Varying an antibody Fv against a Pseudomonas DUF3630 protein

The target is a DUF3630 domain-containing protein from Pseudomonas: MKNKIPPSELSIEKMHSGRSCLNLTSSVDWECFPDYADFILELLGGSIISKSDGADVRIWEVLIDNEYFFLAFDDFPVMITLESKSPQGDDYLPAFKALLVEKS

The starting Fv, numbered sequentially along each chain, is: VH: QVQLVQSGAEVKKPGASVKVSCKASGYTFTIYYINWMRQAPGQGLEWMGWINPGDGETTYADKFQGRVTFTLDTSISTAYMELSRLRSDDTAVYYCARGTEDSLNVAFAYWGQGTLVTVSS VL: DVVMTQSPLSLPVTLGQPASISCRSSQSLEVINGISDLHWYLQKPGQSPQLLIYLSSVRASGVPDRFSGSGSGTDFTLKISRVEAEDVGVYYCMQSRHTPLTFGQGTKLEIK

The two are predicted to dock like this:
Amino acid sequence: MKNKIPPSELSIEKMHSGRSCLNLTSSVDWECFPDYADFILELLGGSIISKSDGADVRIWEVLIDNEYFFLAFDDFPVMITLESKSPQGDDYLPAFKALLVEKS
Amino acid sequence: QVQLVQSGAEVKKPGASVKVSCKASGYTFTIYYINWMRQAPGQGLEWMGWINPGDGETTYADKFQGRVTFTLDTSISTAYMELSRLRSDDTAVYYCARGTEDSLNVAFAYWGQGTLVTVSS
Amino acid sequence: DVVMTQSPLSLPVTLGQPASISCRSSQSLEVINGISDLHWYLQKPGQSPQLLIYLSSVRASGVPDRFSGSGSGTDFTLKISRVEAEDVGVYYCMQSRHTPLTFGQGTKLEIK
């Protein structure tokens, strides 16, 4: 179903840290985040390394193709992002976006 | 809208240096790398290197290492390429370019208009 | 350095007919699952290059859907489904997986 990966919501931004992030969706809430995360990681061939849930955020460390990322849920405003942790990870995000658009 | 505007054409003698400017507008200058390419008359494109305006870090293609220098003036959103010890085979159009928002630094969606540098005796 | 080899180097085509350009790399450009750091540019006469396709298959903004890119790893193809007069120029592939970034030799597309 195309609505799980709405292509119009996929965008890449640079963060203040200098690292890049891939915005995934604003249409998935706190309770649905785990199922969404499993779905995205299945498409990207990734795995969950650790989970950290706070009051308004969920920050899950994931491994995709030997690079680490944060798959994050933020509740204000609602947004799920895939954040790079390295310059090498920055270079993967455009390819991840292209793959997700292809699978949408 | 994103624009890269380069300095005008130059005629130089062998042994001289040339400095080409690339003024960026329509985006936050420090976020995206500036890439430099050249194209000799009737020939293909050649990448010379890049500079990160966020921290000033540079990478030069080995062919140009020791002769090319990339610099910035962030107060006027301008990148510079200086090529020294010019030879006749440095005659080319020199381009600056920036990547797409999606590819970040390497798929060049925005190009300057090009600067012809002619090196002749 | 990664060598990028384009074929053909000269491509005369009849208006309205399809065109196909091959690009091969001396090393794999694959990032993930068929997505490669391979990009296509068109340089029209007297102009700066313009991006057509990036990441092997993604069309750049404003590029007509008659342009498509395919391939992965080391073997890539740019296709034009129906050539129009405005498509005249030199087509370049470029890889960005390995430093230094390298271009193919170019393919000159002309209307015959």

Every structure here is predicted, and every binding outcome is inferred from those predictions rather than measured.

The first step, VH D102E in CDR-H3, leaves predicted binding about the same. Aspartate lies against target K97 and forms a salt bridge with it. Glutamate keeps that pairing and also reaches target I12, to no evident benefit. Either acid seems to serve, and the starting design remains the reference, the best design so far.

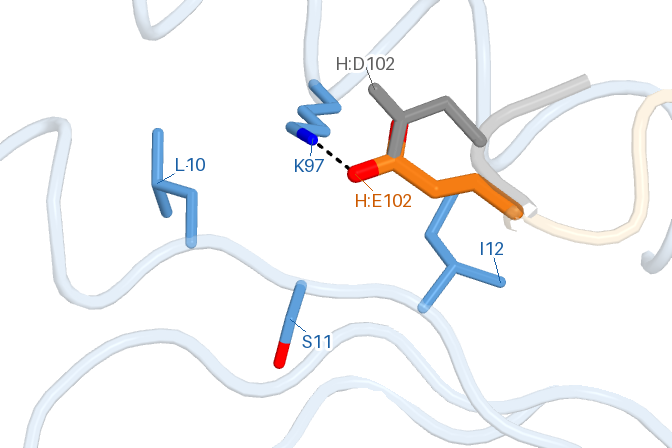
VH D102E, with the old side chain in gray, the new one in orange, and target L10, S11, I12 and K97 in blue. These views use one predicted model apiece and draw its polar contacts as dashes; the discussion ignores those that don't recur across predictions.

VH N52D, in CDR-H2, is predicted to strengthen binding. Asparagine has no consistent contact with the target, whereas aspartate forms a salt bridge with target K14. The side chains are similar in size, so the added charge is the likely cause. Meanwhile, VH S103 takes over from VH L104 against target P94. This variant becomes the reference.

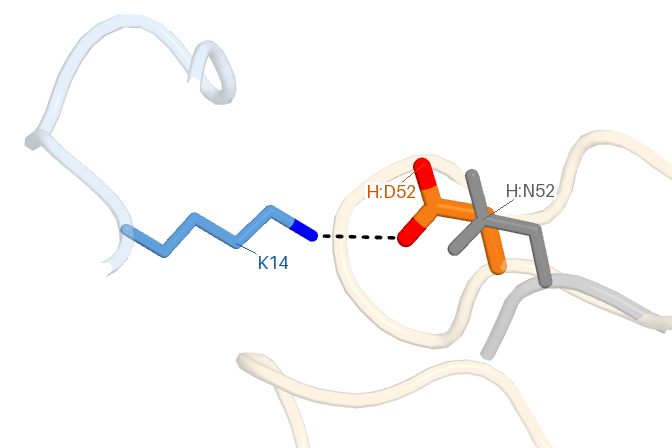
VH N52D beside target K14.

With VL V31W in CDR-L1, the Fv is far less likely to bind, by the model. Valine nestles against target Y92 and A95 on a helix, but the tryptophan variant cannot be placed reliably on the target. The large indole probably does not fit where valine does. The reference keeps valine.

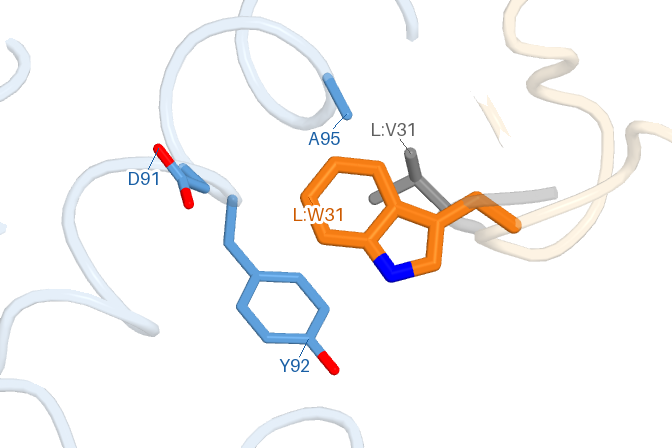
VL V31W with target D91, Y92 and A95.

The next step pairs VH D52Y with VH S103Y and ranks about level with the reference. VH Y52 trades the salt bridge for packing against target K14, while VH Y103 meets target P94 as serine does. VH L104 shifts from target I12 to K14, and VL I35 loses target L99. Gains and losses may cancel, and neither replacement is kept.

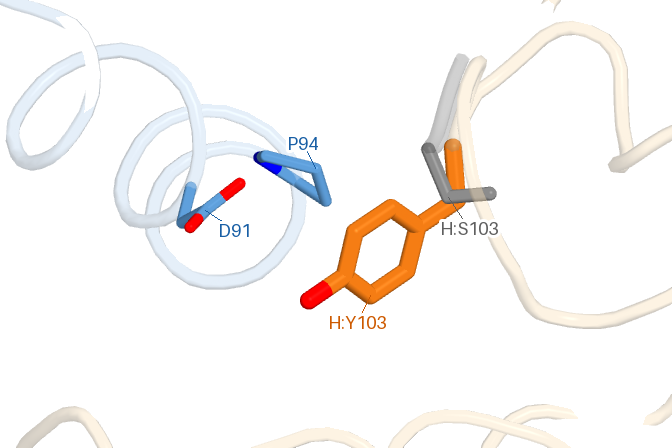
VH S103Y with target D91 and P94.

VL I32M, in CDR-L1, is predicted to weaken binding. Isoleucine rests against target F96, and the longer methionine extends to A95 and L99 as well. However, the salt bridge from VH D52 to target K14 disappears, as does the contact of VL N33 with target L99. A local gain seems to come at a cost elsewhere, so isoleucine stays.

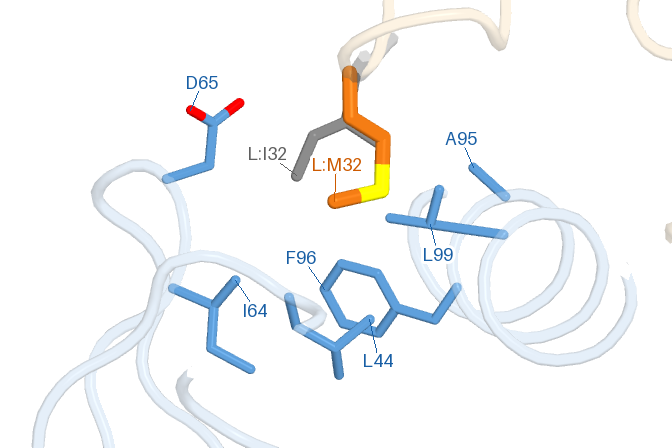
VL I32M among target L44, I64, D65, A95, F96 and L99.

VH T30Y, in CDR-H1, makes little difference to predicted binding. Threonine has a backbone hydrogen bond with target K14, while tyrosine only grazes that residue. This suggests that the bond is dispensable and that the ring finds little to cover. The reference is unchanged.

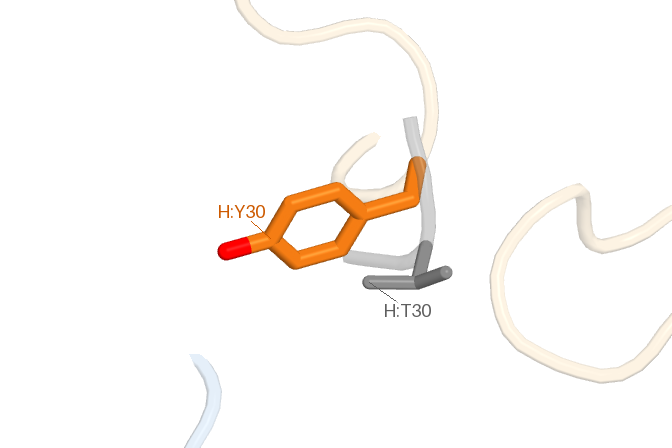
VH T30Y, with no target residue near enough to draw.

Next door, VH I31T ranks about the same as the reference. Isoleucine lies along target K14, which the smaller threonine hardly reaches. Contacts of VH S103 with target P94 and VL I35 with target L99 also lapse. The contacts do not explain why these losses cost so little. Isoleucine is retained.

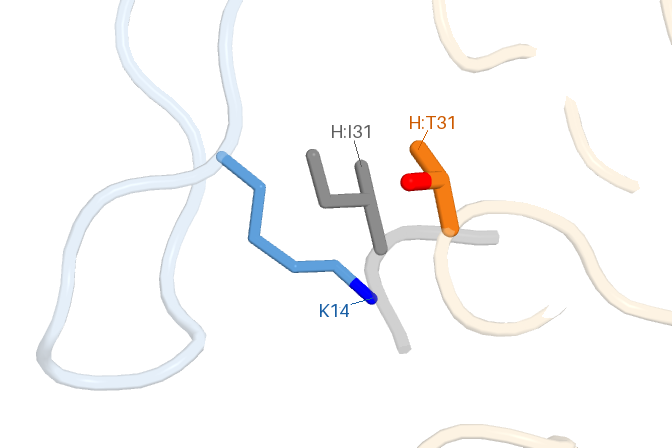
VH I31T beside target K14.

Combining VH E101F and VH D102N in CDR-H3 is predicted to diminish binding sharply. In the reference, VH E101 only brushes target I12, while VH D102 pairs with target K97. The variant has no dependable binding geometry. Neutralizing the partner of K97 is a plausible cause, but the new phenylalanine could also disturb the loop. Both replacements are dropped.

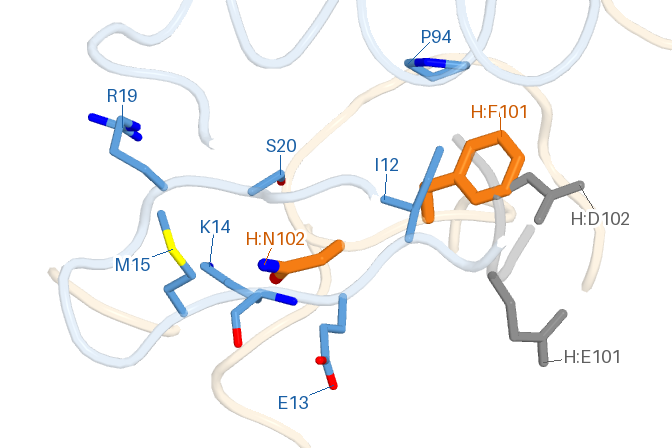
VH E101F and D102N, overlaid on the reference pose, near target I12, E13, K14, M15, R19, S20 and P94.

A variant carrying VH T30Q and VL V31F is expected to be a much weaker binder. The original residues meet target K14 and the helix at Y92 and A95, respectively, but the model cannot settle on a complex for the variant. Since VH position 30 tolerates tyrosine and VL position 31 fares badly with tryptophan, crowding by phenylalanine is the likelier cause, though it is not isolated. Neither is kept.

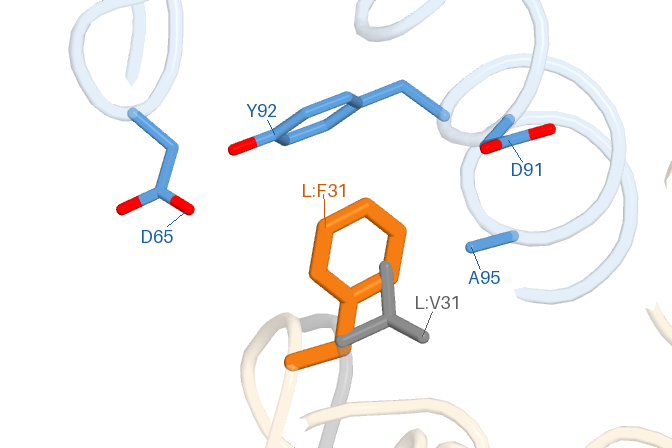
VL V31F with target D65, D91, Y92 and A95.

VH E101K together with VL N33G ranks far lower. Beforehand, VH E101 skims target I12 and VL N33, in CDR-L1, leans on target L99. Afterward, the placement is too uncertain to read contacts from. Reversing a charge near a site bearing lysines could be unfavorable, and glycine could loosen CDR-L1, but this step cannot separate the two. The reference stands.

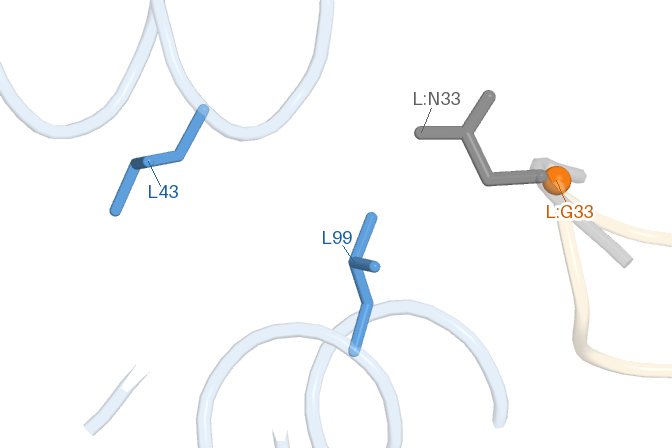
VL N33G, overlaid on the reference pose, with target L43 and L99.

VL I35N, in CDR-L1, is predicted to weaken binding greatly. Isoleucine covers a nonpolar helical patch formed by target A95, A98 and L99, and with asparagine no trustworthy complex emerges. A polar amide is probably a poor match for side chains that offer it no hydrogen bonds. Isoleucine stays.

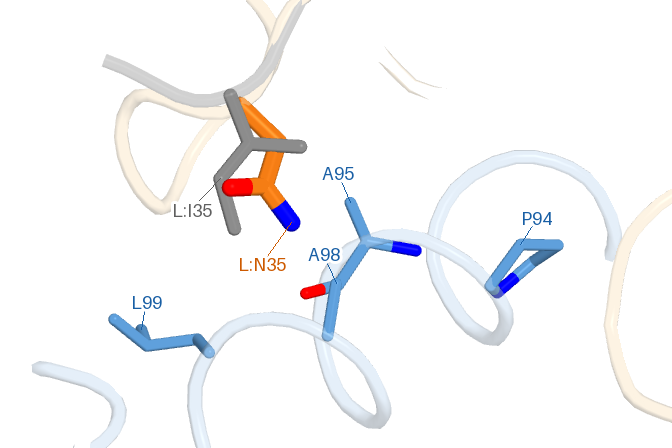
VL I35N, overlaid on the reference pose, with target P94, A95, A98 and L99.

Making VH G54F and VL N33G together is predicted to boost binding. In CDR-H2, glycine has no lasting target contact, whereas phenylalanine lies against target K14, S17 and G18. In CDR-L1, asparagine's packing against target L99 gives way to glancing contact with L99 and E102. The new aromatic surface is an appealing explanation, although neither replacement is tested alone. Both enter the reference. Because VL G33 is acceptable here, VH E101K looks the more suspect member of the earlier pair.

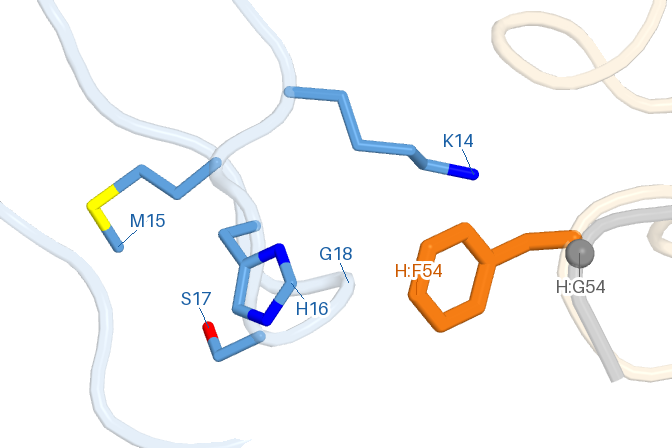
VH G54F with target K14, M15, H16, S17 and G18.

VH D52F with VH E101D leaves the Fv much less likely to bind, by the model. Phenylalanine meets target G18 instead of pairing with K14, and the shortened VH residue 101 loses its faint touch on target I12. VH D102 parts from target K97, VH L104 moves from target I12 to D91 and P94, and VH Y32 meets target K14. The interface appears to shift at the expense of its salt bridges. Neither replacement is carried forward.

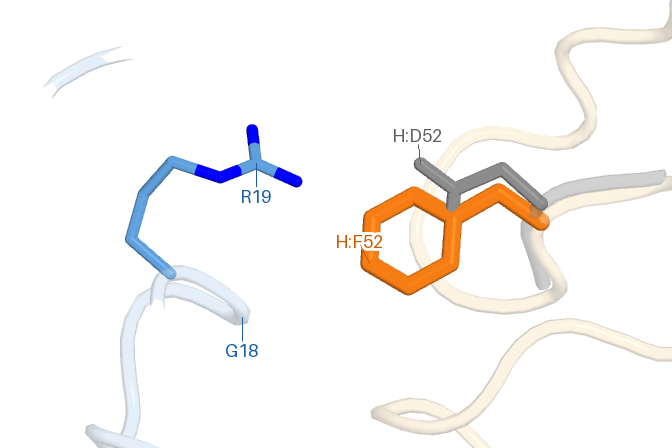
VH D52F, with the old binder overlaid on the new pose, near target G18 and R19.

VH L104E, in CDR-H3, ranks lower. Leucine sits against target I12 on a strand, while glutamate only skirts target S20 and P94. This spot seems to prefer a hydrophobic side chain to a charge that is costly to remove from water. Leucine remains in the reference.

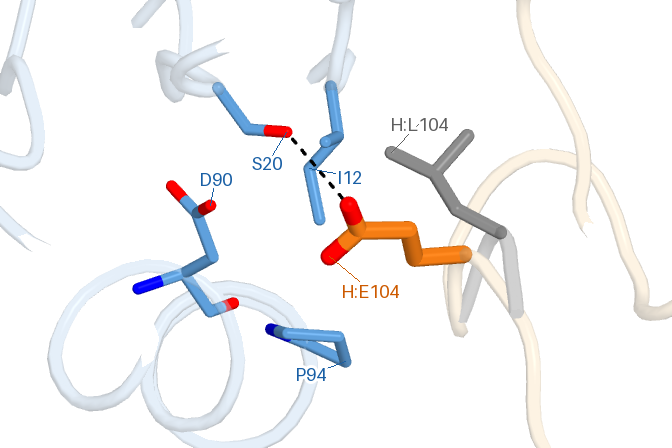
VH L104E with target I12, S20, D90 and P94.

VL L55F, in CDR-L2, is predicted to diminish binding. Leucine contacts target P94, and phenylalanine keeps that contact while adding A98. The contacts alone do not explain the decline, though a rigid ring may fit the helix less comfortably. The replacement is set aside.

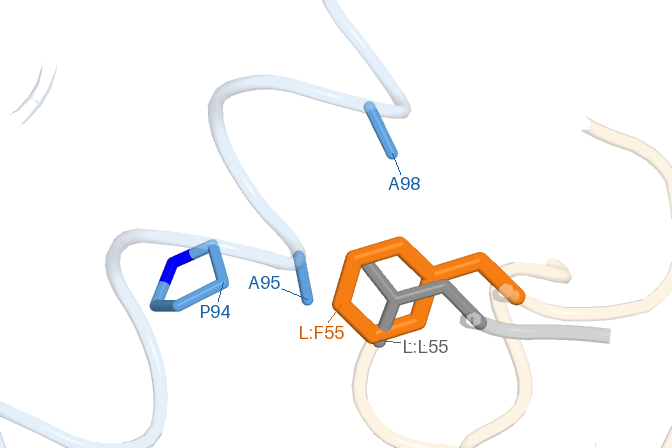
VL L55F with target P94, A95 and A98.

The VH D52L variant is expected to be a far weaker binder. Leucine cannot form the salt bridge with target K14 and scarcely reaches R19. VH I31 loses a backbone hydrogen bond to target K14 and meets H16 and G18, while VH Y32 comes against K14. VH F54 loses target G18, and VH D102 its packing with target K97. Aspartate may help hold these loops in register, although the level result for tyrosine alongside VH S103Y suggests that its importance depends on context. Aspartate stays.

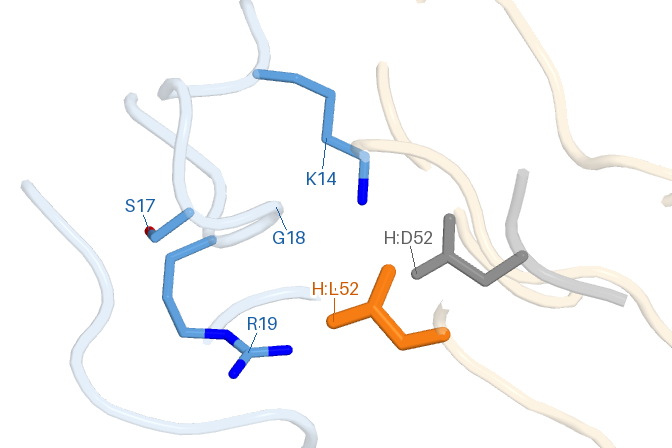
VH D52L with target K14, S17, G18 and R19.

VH L104F is predicted to strengthen binding. Where leucine contacts target I12, phenylalanine stretches along the strand over I12, E13 and K14. Taken with the glutamate result, this suggests that the position rewards nonpolar surface and has room for more. The variant becomes the reference.

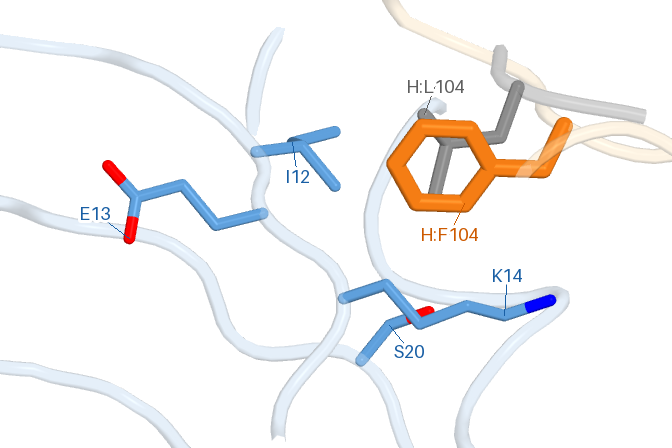
VH L104F with target I12, E13, K14 and S20.

The best design overall carries VH N52D, G54F and L104F with VL N33G. It ranks far higher than the start, and its interface is predicted with confidence: VH: QVQLVQSGAEVKKPGASVKVSCKASGYTFTIYYINWMRQAPGQGLEWMGWIDPFDGETTYADKFQGRVTFTLDTSISTAYMELSRLRSDDTAVYYCARGTEDSFNVAFAYWGQGTLVTVSS VL: DVVMTQSPLSLPVTLGQPASISCRSSQSLEVIGGISDLHWYLQKPGQSPQLLIYLSSVRASGVPDRFSGSGSGTDFTLKISRVEAEDVGVYYCMQSRHTPLTFGQGTKLEIK

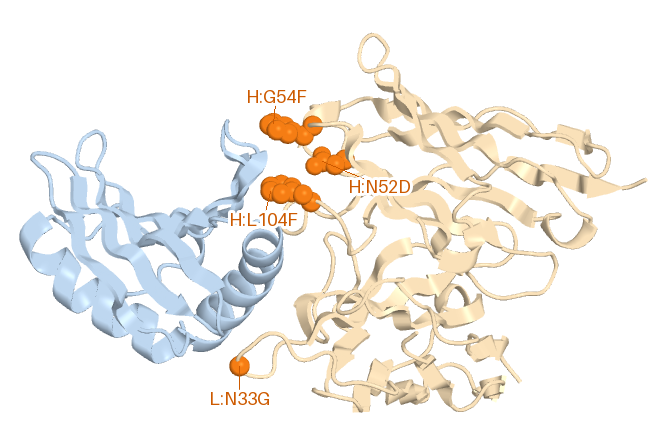
The final complex, with the target in pale blue, the binder in pale orange, and side chains that differ from the start as orange spheres.

Against this target, the predictions favor acids facing the lysines: aspartate at VH 52 for target K14, and aspartate or glutamate at VH 102 for target K97. They favor phenylalanine at VH 104 along target I12 to K14 and, in company with VL G33, at VH 54 beside target S17 and G18. VH I31, S103 and N105 add contacts with target K14, P94 and D91, respectively, with some latitude at VH 30 and 31.

On the target helix from Y92 to L99, the model prefers branched aliphatic side chains: VL V31, I32, I35 and L55. It disfavors aromatic rings at VL 31 and 55, methionine at VL 32, asparagine at VL 35, leucine at VH 52 and an acid at VH 104. VH E101 is safest left alone, since every variant changing it ranks far lower, though always with a second replacement. Added contacts appear to help most when the salt bridges and the close fit to the helix survive.